# Shaping a nanobody against D-alanyl-D-alanine dipeptidase

An isoleucine offers its oily side chain from a loop of D-alanyl-D-alanine dipeptidase, at a site that also takes in helix and strand residues. This enzyme, from a Gammaproteobacteria bacterium, is the target for a 116-residue nanobody.

Target sequence: MKKTYTLVFIALLSQLAINCSPIESTVSTTLTSTFKELNDGISDDLEKFEITMRYFSKDNFIGRPIPGYYANKAFLTKEAADALLRAQRDFIELGYRLKIYDAYRPQTAVNYFAAWATDLMDSKNKLQYYPNIDKSQLFAEGYIAARSGHSRGSAVDLTLVEIESGREVDMGSPWDFFDPISWAENNQITDQQQANRKLLANIMVTHGFKPLKEEWWHFSFIAEPFPETYFDFPIN

Starting nanobody: QVQLVESGGGLVQPRGSLRLSCAASGFTFKDSTQSWYRQAPGKEREMVSTIMISPSDKNYSDSVKGRFTISRDNAKNTVYLHMNSLKPEDTAVYYCNAVTLDIDPWGQGTQVTVSS

Predicted structure:
């Protein structure tokens, strides 16, 4: 089953701003006032998200750190981050916490994925992440795309961990497993795994996130403040 | 059957006001996030305002903040958009959208035209 991705050309406002130091100041101020690092300003350790930015490490479908990820930090637009914290509090009431695998993704990283997809000799982690798909089909089948909602600061990849044990909840497939078994409504996984996916999705939907049918871990904040902007600041 | 029906659109003078309504049926309205979107000719559909399951949790696009107010009435299965200080730039088809766990239905839209 193919994911449909819409290619969106970025309409950059900078094309006409030739004479401006104020433009650099405005952009810096906007990013500072519009994005939030997850866990910033949270004093209660229980309320903190577990941050495991897999693209900062080699533990991802490419098998090496991804350009654009230079620290184990997660960012979202302020509105999405605030909503995610409310979801976290509901999960805590049920004995869980959120573990973050990805959030804001620099456009540089998205471009790197697209370039990687065309290099067919580079298939180091196929067995772990896409064993049932020829690498040559990843871009054409929509598993790798030229534009991503993560670069708008409004999408997050996550799972649940049990507070008491610290163990990840069994979702029936790993994060970034490119396979129909990762579809949120897959019925070839166990009843418990299906229930675990629904537990995650129910709370996320309550807090204004929309699930992605093809990826049980992926949620998009509905009220996006920047629905046509794909950011490219580095995660430092 | 799942249905969202918008009403209240029309032609209005600049700086005028309109109230849009979206009546929902066929799903549990109180368990949904409700949004208004708009699409002007030649433009992408854009979010205008969202009201979450908690009615105090609201979002507005920058272009309408301070002029538009979203509200919901769960007893009537209806979401509202109060539009004040209307501008020619607000001319668009306005769509209602709901998001639940399972579905994200859309209405057919209502035209708002602000004369110049």
């Amino acid at each position: 089953m193919k994911k449909t991705y819409t290619l969106v050309f970025i309409a950059l406002l900078s094309q006409l701003a030739i004479n401006c130091s104020p433009i650099e100041s405005t952009v810096s101020t906007t990013l500072t006032s519009t994005f939030k690092e997850l866990n910033d300003g949270i004093s209660d350790d229980l309320e903190k998200f577990e941050i495991t930015m897999r693209y900062f490490s080699k533990d991802n479908f490419i098998g090496r750190p991804i350009p654009g990820y230079y620290a184990n930090k997660a960012f979202l637009t302020k509105e999405a981050a605030d909503a995610l914290l409310r979801a976290q509090r509901d999960f805590i009431e049920l004995g869980y916490r959120l573990k973050i695998y990805d959030a804001y993704r620099p456009q540089t990283a998205v471009n790197y994925f697209a370039a990687w997809a065309t290099d067919l000799m580079d298939s180091k982690n196929k067995l772990q992440y896409y064993p049932n798909i020829d690498k040559s089909q990843l871009f054409a089948e929509g598993y790798i795309a030229a534009r991503s909602g993560h670069s708008r600061g409004s999408a997050v990849d996550l799972t649940l961990v049990e507070i008491e044990s610290g163990r990840e909840v069994d979702m029936g497939s790993p994060w970034d497993f490119f396979d129909p078994i990762s579809w949120a409504e897959n019925n070839q996984i166990t009843d418990q795994q299906q229930a675990n996916r629904k537990l995650l999705a129910n709370i996320m939907v309550t807090h204004g996130f929309k699930p992605l049918k093809e990826e049980w871990w992926h949620f998009s904040f509905i009220a996006e403040p920047f629905p046509e902007t794909y950011f490219d600041f580095p995660i430092n | 059957q799942v249905q969202l029906v918008e009403s209240g659109g029309g032609l209005v003078q600049p700086r005028g006001s309109l109230r849009l309504s979206c009546a929902a049926s066929g799903f549990t309205f109180k368990d949904s996030t409700q949004s208004w979107y708009r699409q002007a000719p030649g433009k992408e559909r854009e979010m205008v305002s969202t009201i979450m399951i908690s009615p105090s949790d609201k979002n507005y696009s920058d272009s309408v903040k301070g002029r538009f107010t979203i509200s919901r009435d769960n007893a009537k299965n209806t979401v509202y958009l109060h539009m004040n200080s209307l501008k020619p730039e607000d001319t668009a088809v306005y769509y209602c959208n709901a998001v639940t766990l399972d579905i994200d239905p859309w209405g057919q839209g209502t035209q708002v035209t602000v004369s110049s």

All structures and binding outcomes here are computed, not measured. Residues are numbered sequentially along each chain, not by an antibody scheme.

## Step 1: T50L

Is the T50L version a better binder than the starting design?

Prediction: No, it is a poorer binder. Leucine replaces a small polar side chain in CDR2 with a larger hydrophobic one. Neither version docks reliably, so contacts cannot explain the loss.

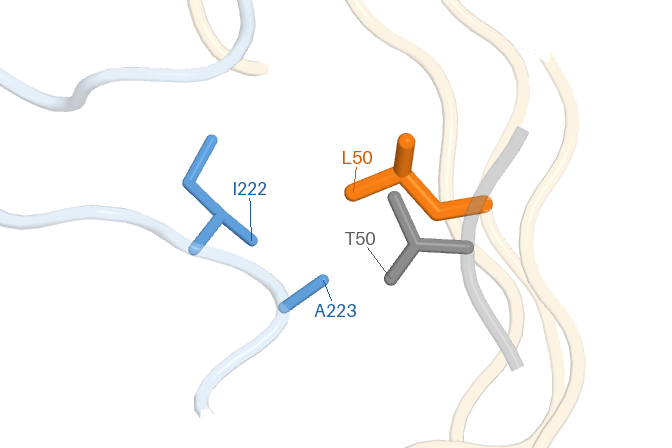
T50L near target I222 and A223, with the old side chain gray, the new one orange and target residues blue. Here and below, any dashes link polar atoms that lie close in one sampled model; the text goes by what most predictions agree on, which may be fewer bonds.

## Step 2: T33A

Does T33A make a better, worse or equivalent binder?

Prediction: A worse binder than the starting design. Alanine removes a hydroxyl and a methyl group from this CDR1 position, but with no dependable model of either complex, the cause is unclear.

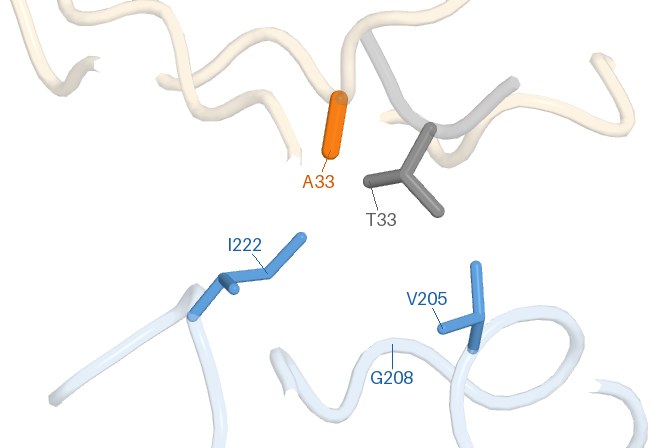
T33A near target V205, G208 and I222.

## Step 3: I53P and D102Y

Would the variant with I53P and D102Y outcompete the starting design?

Prediction: Yes, plausibly it would. The nanobody now takes a defined position, with P53 in CDR2 against target T206 and Y102 in CDR3 against target E185. Proline may stiffen its loop, and tyrosine removes a negative charge that the glutamate could repel. Their contributions cannot be separated, and both carry forward.

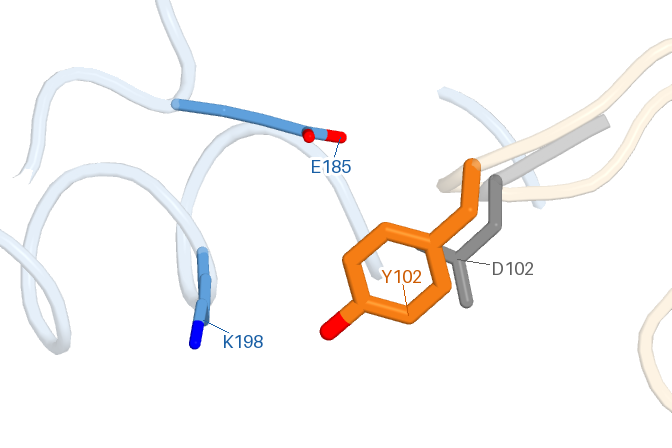
D102Y beside target E185 and K198.

## Step 4: T50Y

Which is expected to bind more tightly, the T50Y variant or the best design so far?

Prediction: The best design so far, by a wide margin. Binder T50 only grazes target I222 and A223, and with tyrosine there, no convincing complex emerges. Since leucine also loses here, room for a larger side chain may be limited.

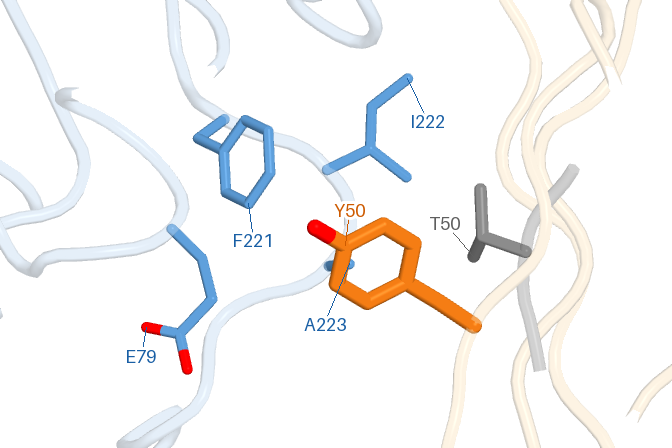
T50Y with target E79, F221, I222 and A223.

## Step 5: L101I

Is the L101I version a better binder than the best design so far?

Prediction: Yes, a far better one. In CDR3, leucine rests on target K198 and A201, while isoleucine also reaches N202 and V205 along the same helix. Branching closer to the backbone probably fits this surface better. Binder E44 also ceases to sit near target E228, which may ease charge repulsion. The change is kept.

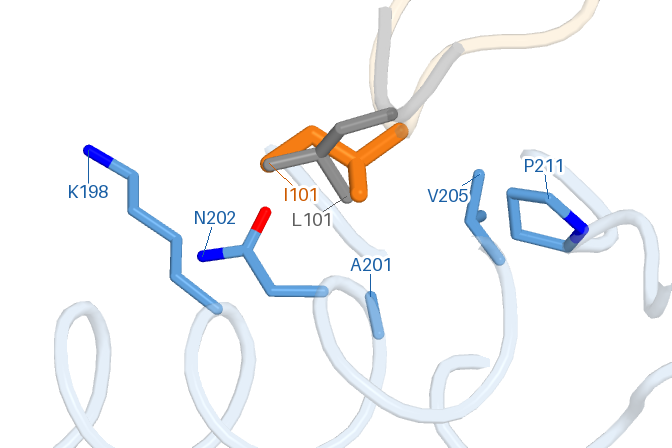
L101I among target K198, A201, N202, V205 and P211.

## Step 6: I101L and Y102F

Evaluate I101L with Y102F against the best design so far: better, worse or equivalent?

Prediction: A much worse binder. Leucine at binder position 101 gives up target V205. Phenylalanine at 102, lacking tyrosine's hydroxyl, keeps target E185 and adds A184, K198 and A201. Touching more residues does not rescue the pair, and step 5 suggests that leucine accounts for at least some of the loss.

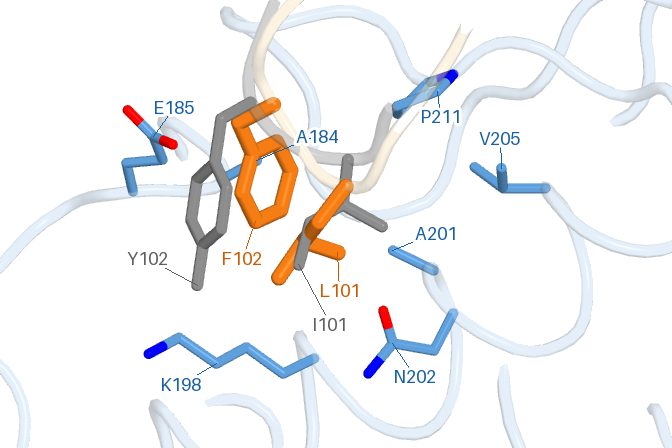
I101L and Y102F with target A184, E185, K198, A201, N202 and V205.

## Step 7: I101V and Y102N

Would the variant with I101V and Y102N outcompete the best design so far?

Prediction: No, it would plausibly lose heavily. Of isoleucine's target contacts, the shorter valine retains only N202. Asparagine still meets target E185, and binder E44 again approaches the like-charged target E228. Both new side chains are smaller and may leave the surface poorly covered.

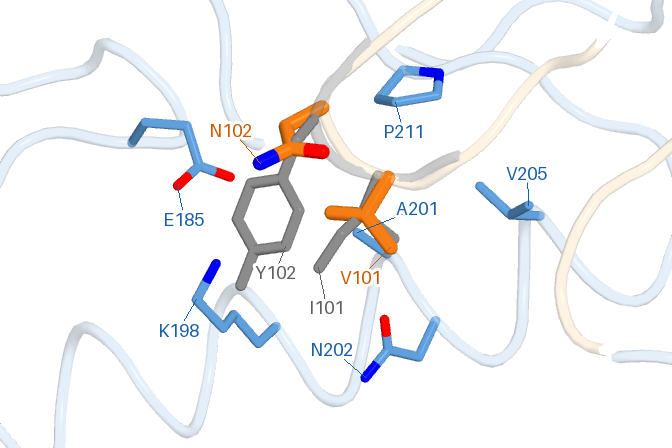
I101V and Y102N with target E185, K198, A201, N202 and V205.

## Step 8: T33A and S35I

Which should bind more tightly, the variant with T33A and S35I or the best design so far?

Prediction: The variant. In CDR1, S35 only brushes target I222, whereas isoleucine packs against it. Alanine at 33 gives up threonine's hydrogen bond to the target V205 backbone and most of its contact with I222. Binder M52 also loses target H207, and binder I101 loses target V205.

The new hydrophobic pairing may outweigh these losses, although S35I is never tested alone. Both changes carry forward, even though T33A by itself hurts the starting design.

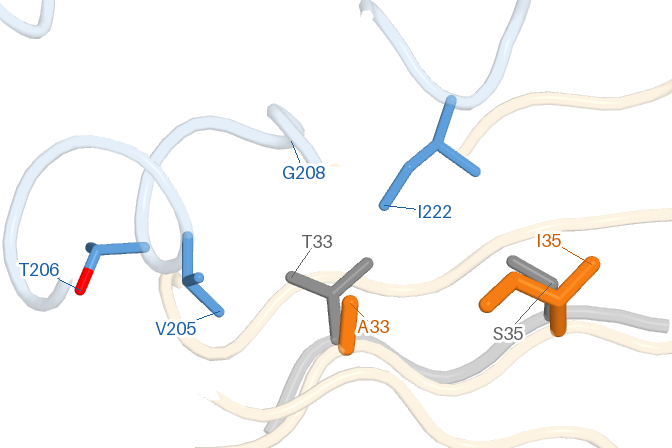
T33A and S35I near target V205, T206, G208 and I222.

## Step 9: P53Q

Is the P53Q version a better binder than the best design so far?

Prediction: No, it is a poorer binder. Proline sits against target T206, while glutamine only skims V205 and T206. A compact, rigid ring seems to suit this spot better than a flexible polar chain.

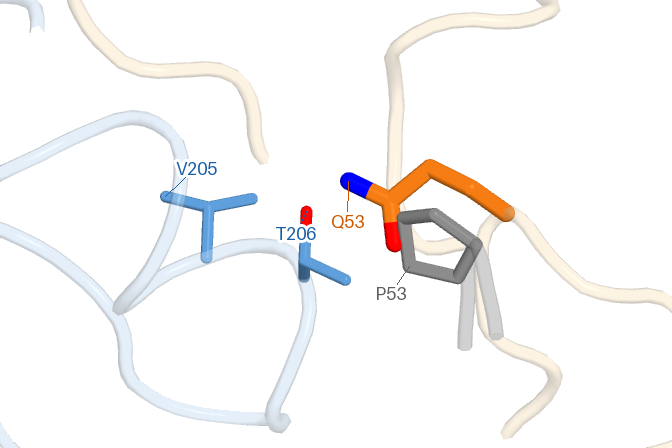
P53Q beside target V205 and T206.

## Step 10: Q34M and K58T

Do Q34M and K58T together make a better, worse or equivalent binder?

Prediction: A much worse binder than the best design so far. Neither original residue holds a lasting target contact. Methionine just reaches target I222, and threonine makes no stable contact.

The whole nanobody shifts, however. Its M47, P53 and I101 lose target A223, T206 and K198 respectively, and its E46 nears the like-charged target E228. New packing of binder T50 on target I222 and a hydrogen bond from binder N97 to target K210 apparently fail to compensate.

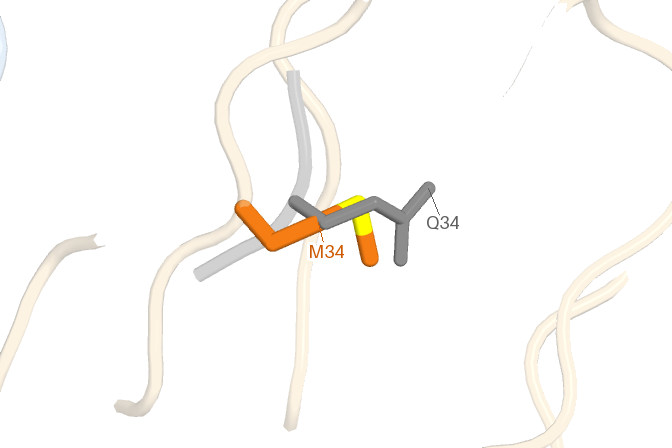
Q34M, with no target residue close enough to show.

## Step 11: K58I and I101L

Would the variant with K58I and I101L outcompete the best design so far?

Prediction: No, it would plausibly lose by a long way. Binder position 58 has no lasting target contact either way, while leucine at 101 keeps target A201 and N202 but loses K198. This fits the earlier preference for isoleucine, though K58I may contribute indirectly.

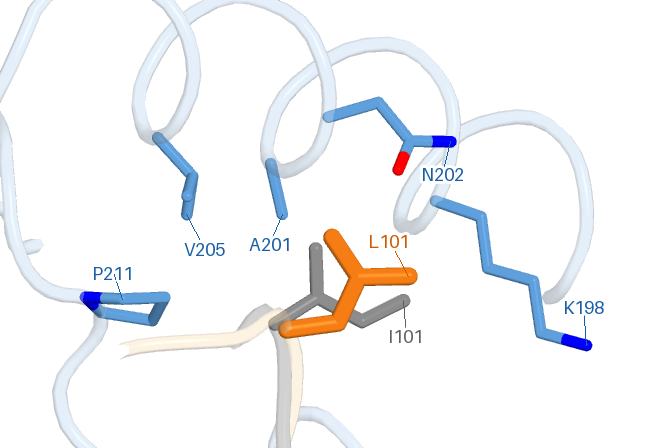
I101L among target K198, A201, N202, V205 and P211.

## Step 12: T50L and Y102R

Which is expected to bind more tightly, the variant with T50L and Y102R or the best design so far?

Prediction: The best design so far, by a large margin. Binder T50 lightly touches target I222 and A223, and binder Y102 lies against target E185 and K198. The variant cannot be placed reliably. Leucine may crowd the interface, or the target lysine may repel arginine despite the nearby glutamate.

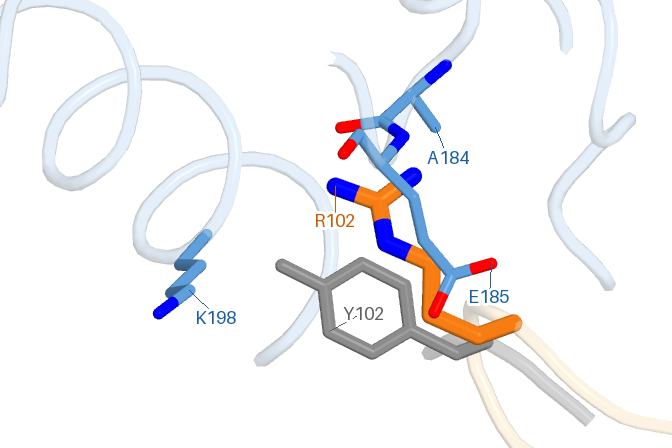
Y102R, laid onto the earlier design's pose, with target A184, E185 and K198.

## Step 13: D57N

Is the D57N version a better binder than the best design so far?

Prediction: No, they are on par. Aspartate in CDR2 forms a salt bridge with target R86, which neutral asparagine trades for a faint touch on T206. The bridge seems to add little, perhaps because water competes for both charges. D57 stays.

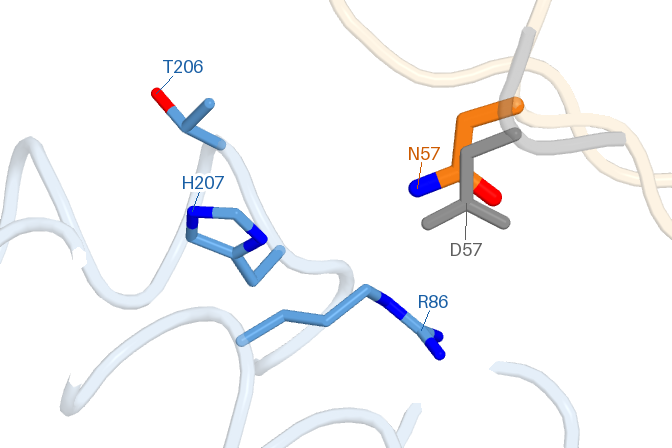
D57N with target R86, T206 and H207.

## Step 14: K30S

Evaluate K30S against the best design so far: better, worse or equivalent?

Prediction: Equivalent. Neither lysine nor serine at this CDR1 position engages the target consistently, which may be why losing the charge matters little. The change is not kept.

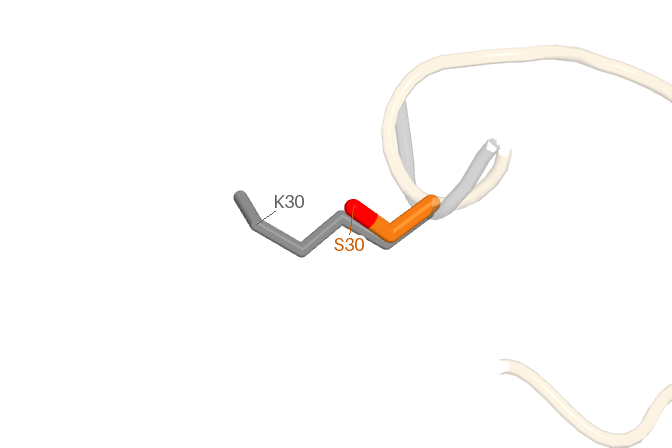
K30S, with no target residue near enough to draw.

## Step 15: I35F and S54Y

Would the variant with I35F and S54Y outcompete the best design so far?

Prediction: No, it would plausibly lose badly. Beforehand, binder I35 presses on target I222 and binder S54 has no stable target partner. Afterwards, the complex has no trustworthy arrangement. Phenylalanine may be too bulky beside I222, but the tyrosine could also be responsible.

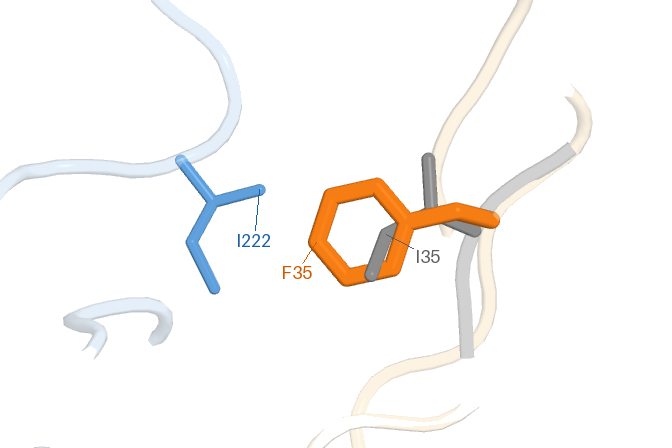
I35F beside target I222.

## Step 16: S54D

Which should bind more tightly, the S54D variant or the best design so far?

Prediction: Neither, as they look equivalent. Serine and aspartate both lack a persistent target contact at this CDR2 position. Binder I101 regains target V205 without evident benefit, so that contact alone is unlikely to explain isoleucine's advantage. S54 stays.

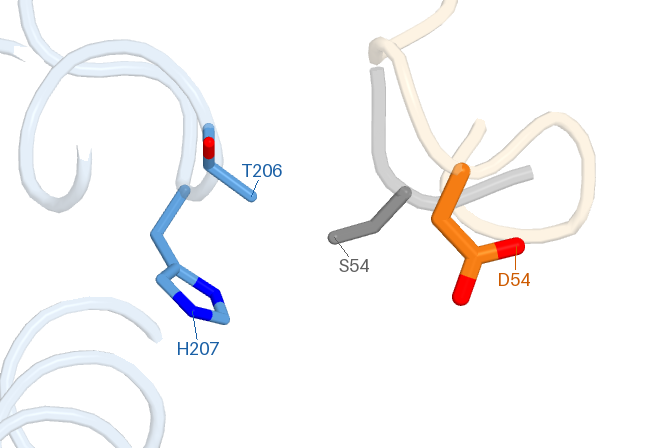
S54D near target T206 and H207.

## The resulting design

The best design overall comes from step 8 and carries T33A, S35I, I53P, L101I and D102Y. It is predicted to bind far better than the start, with a confidently modelled interface.

Final sequence: QVQLVESGGGLVQPRGSLRLSCAASGFTFKDSAQIWYRQAPGKEREMVSTIMPSPSDKNYSDSVKGRFTISRDNAKNTVYLHMNSLKPEDTAVYYCNAVTIYIDPWGQGTQVTVSS

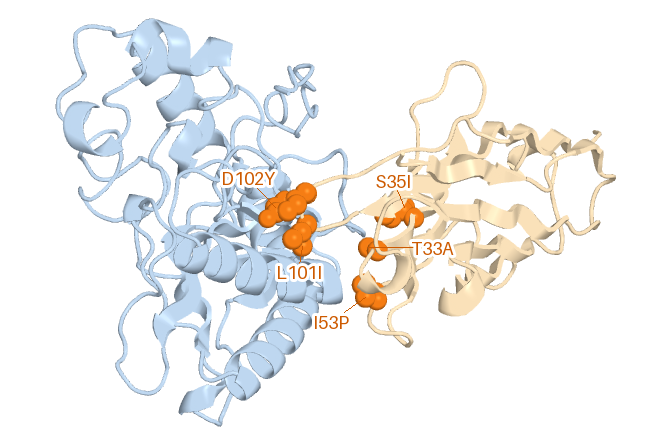
The final complex, with the target pale blue, the binder pale orange and side chains that differ from the start as orange spheres.

## What does this target want from a binder?

The predictions favor closely fitted hydrophobic side chains. The clearest case is isoleucine at binder position 101, against target K198, A201 and N202. They also favor a compact proline at 53 against target T206. Isoleucine at 35 on target I222, alanine at 33, and tyrosine at 102 against target E185 and K198 are supported only as parts of paired changes.

Around these, binder V99 meets target K210 and I222, binder M47 and N59 meet target A223, and binder M52 meets target G208. Binder D104 forms a salt bridge with target K210. None of these positions is varied, so their importance is untested. The bridge from binder D57 to target R86 appears dispensable, and K30S and S54D are tolerated.

The predictions disfavor leucine or tyrosine at binder position 50, glutamine at 53 and leucine at 101. Pairs that put valine at 101, replace Y102 or K58, or add aromatic rings at 35 and 54 also fare much worse, though the blame within each pair is unresolved.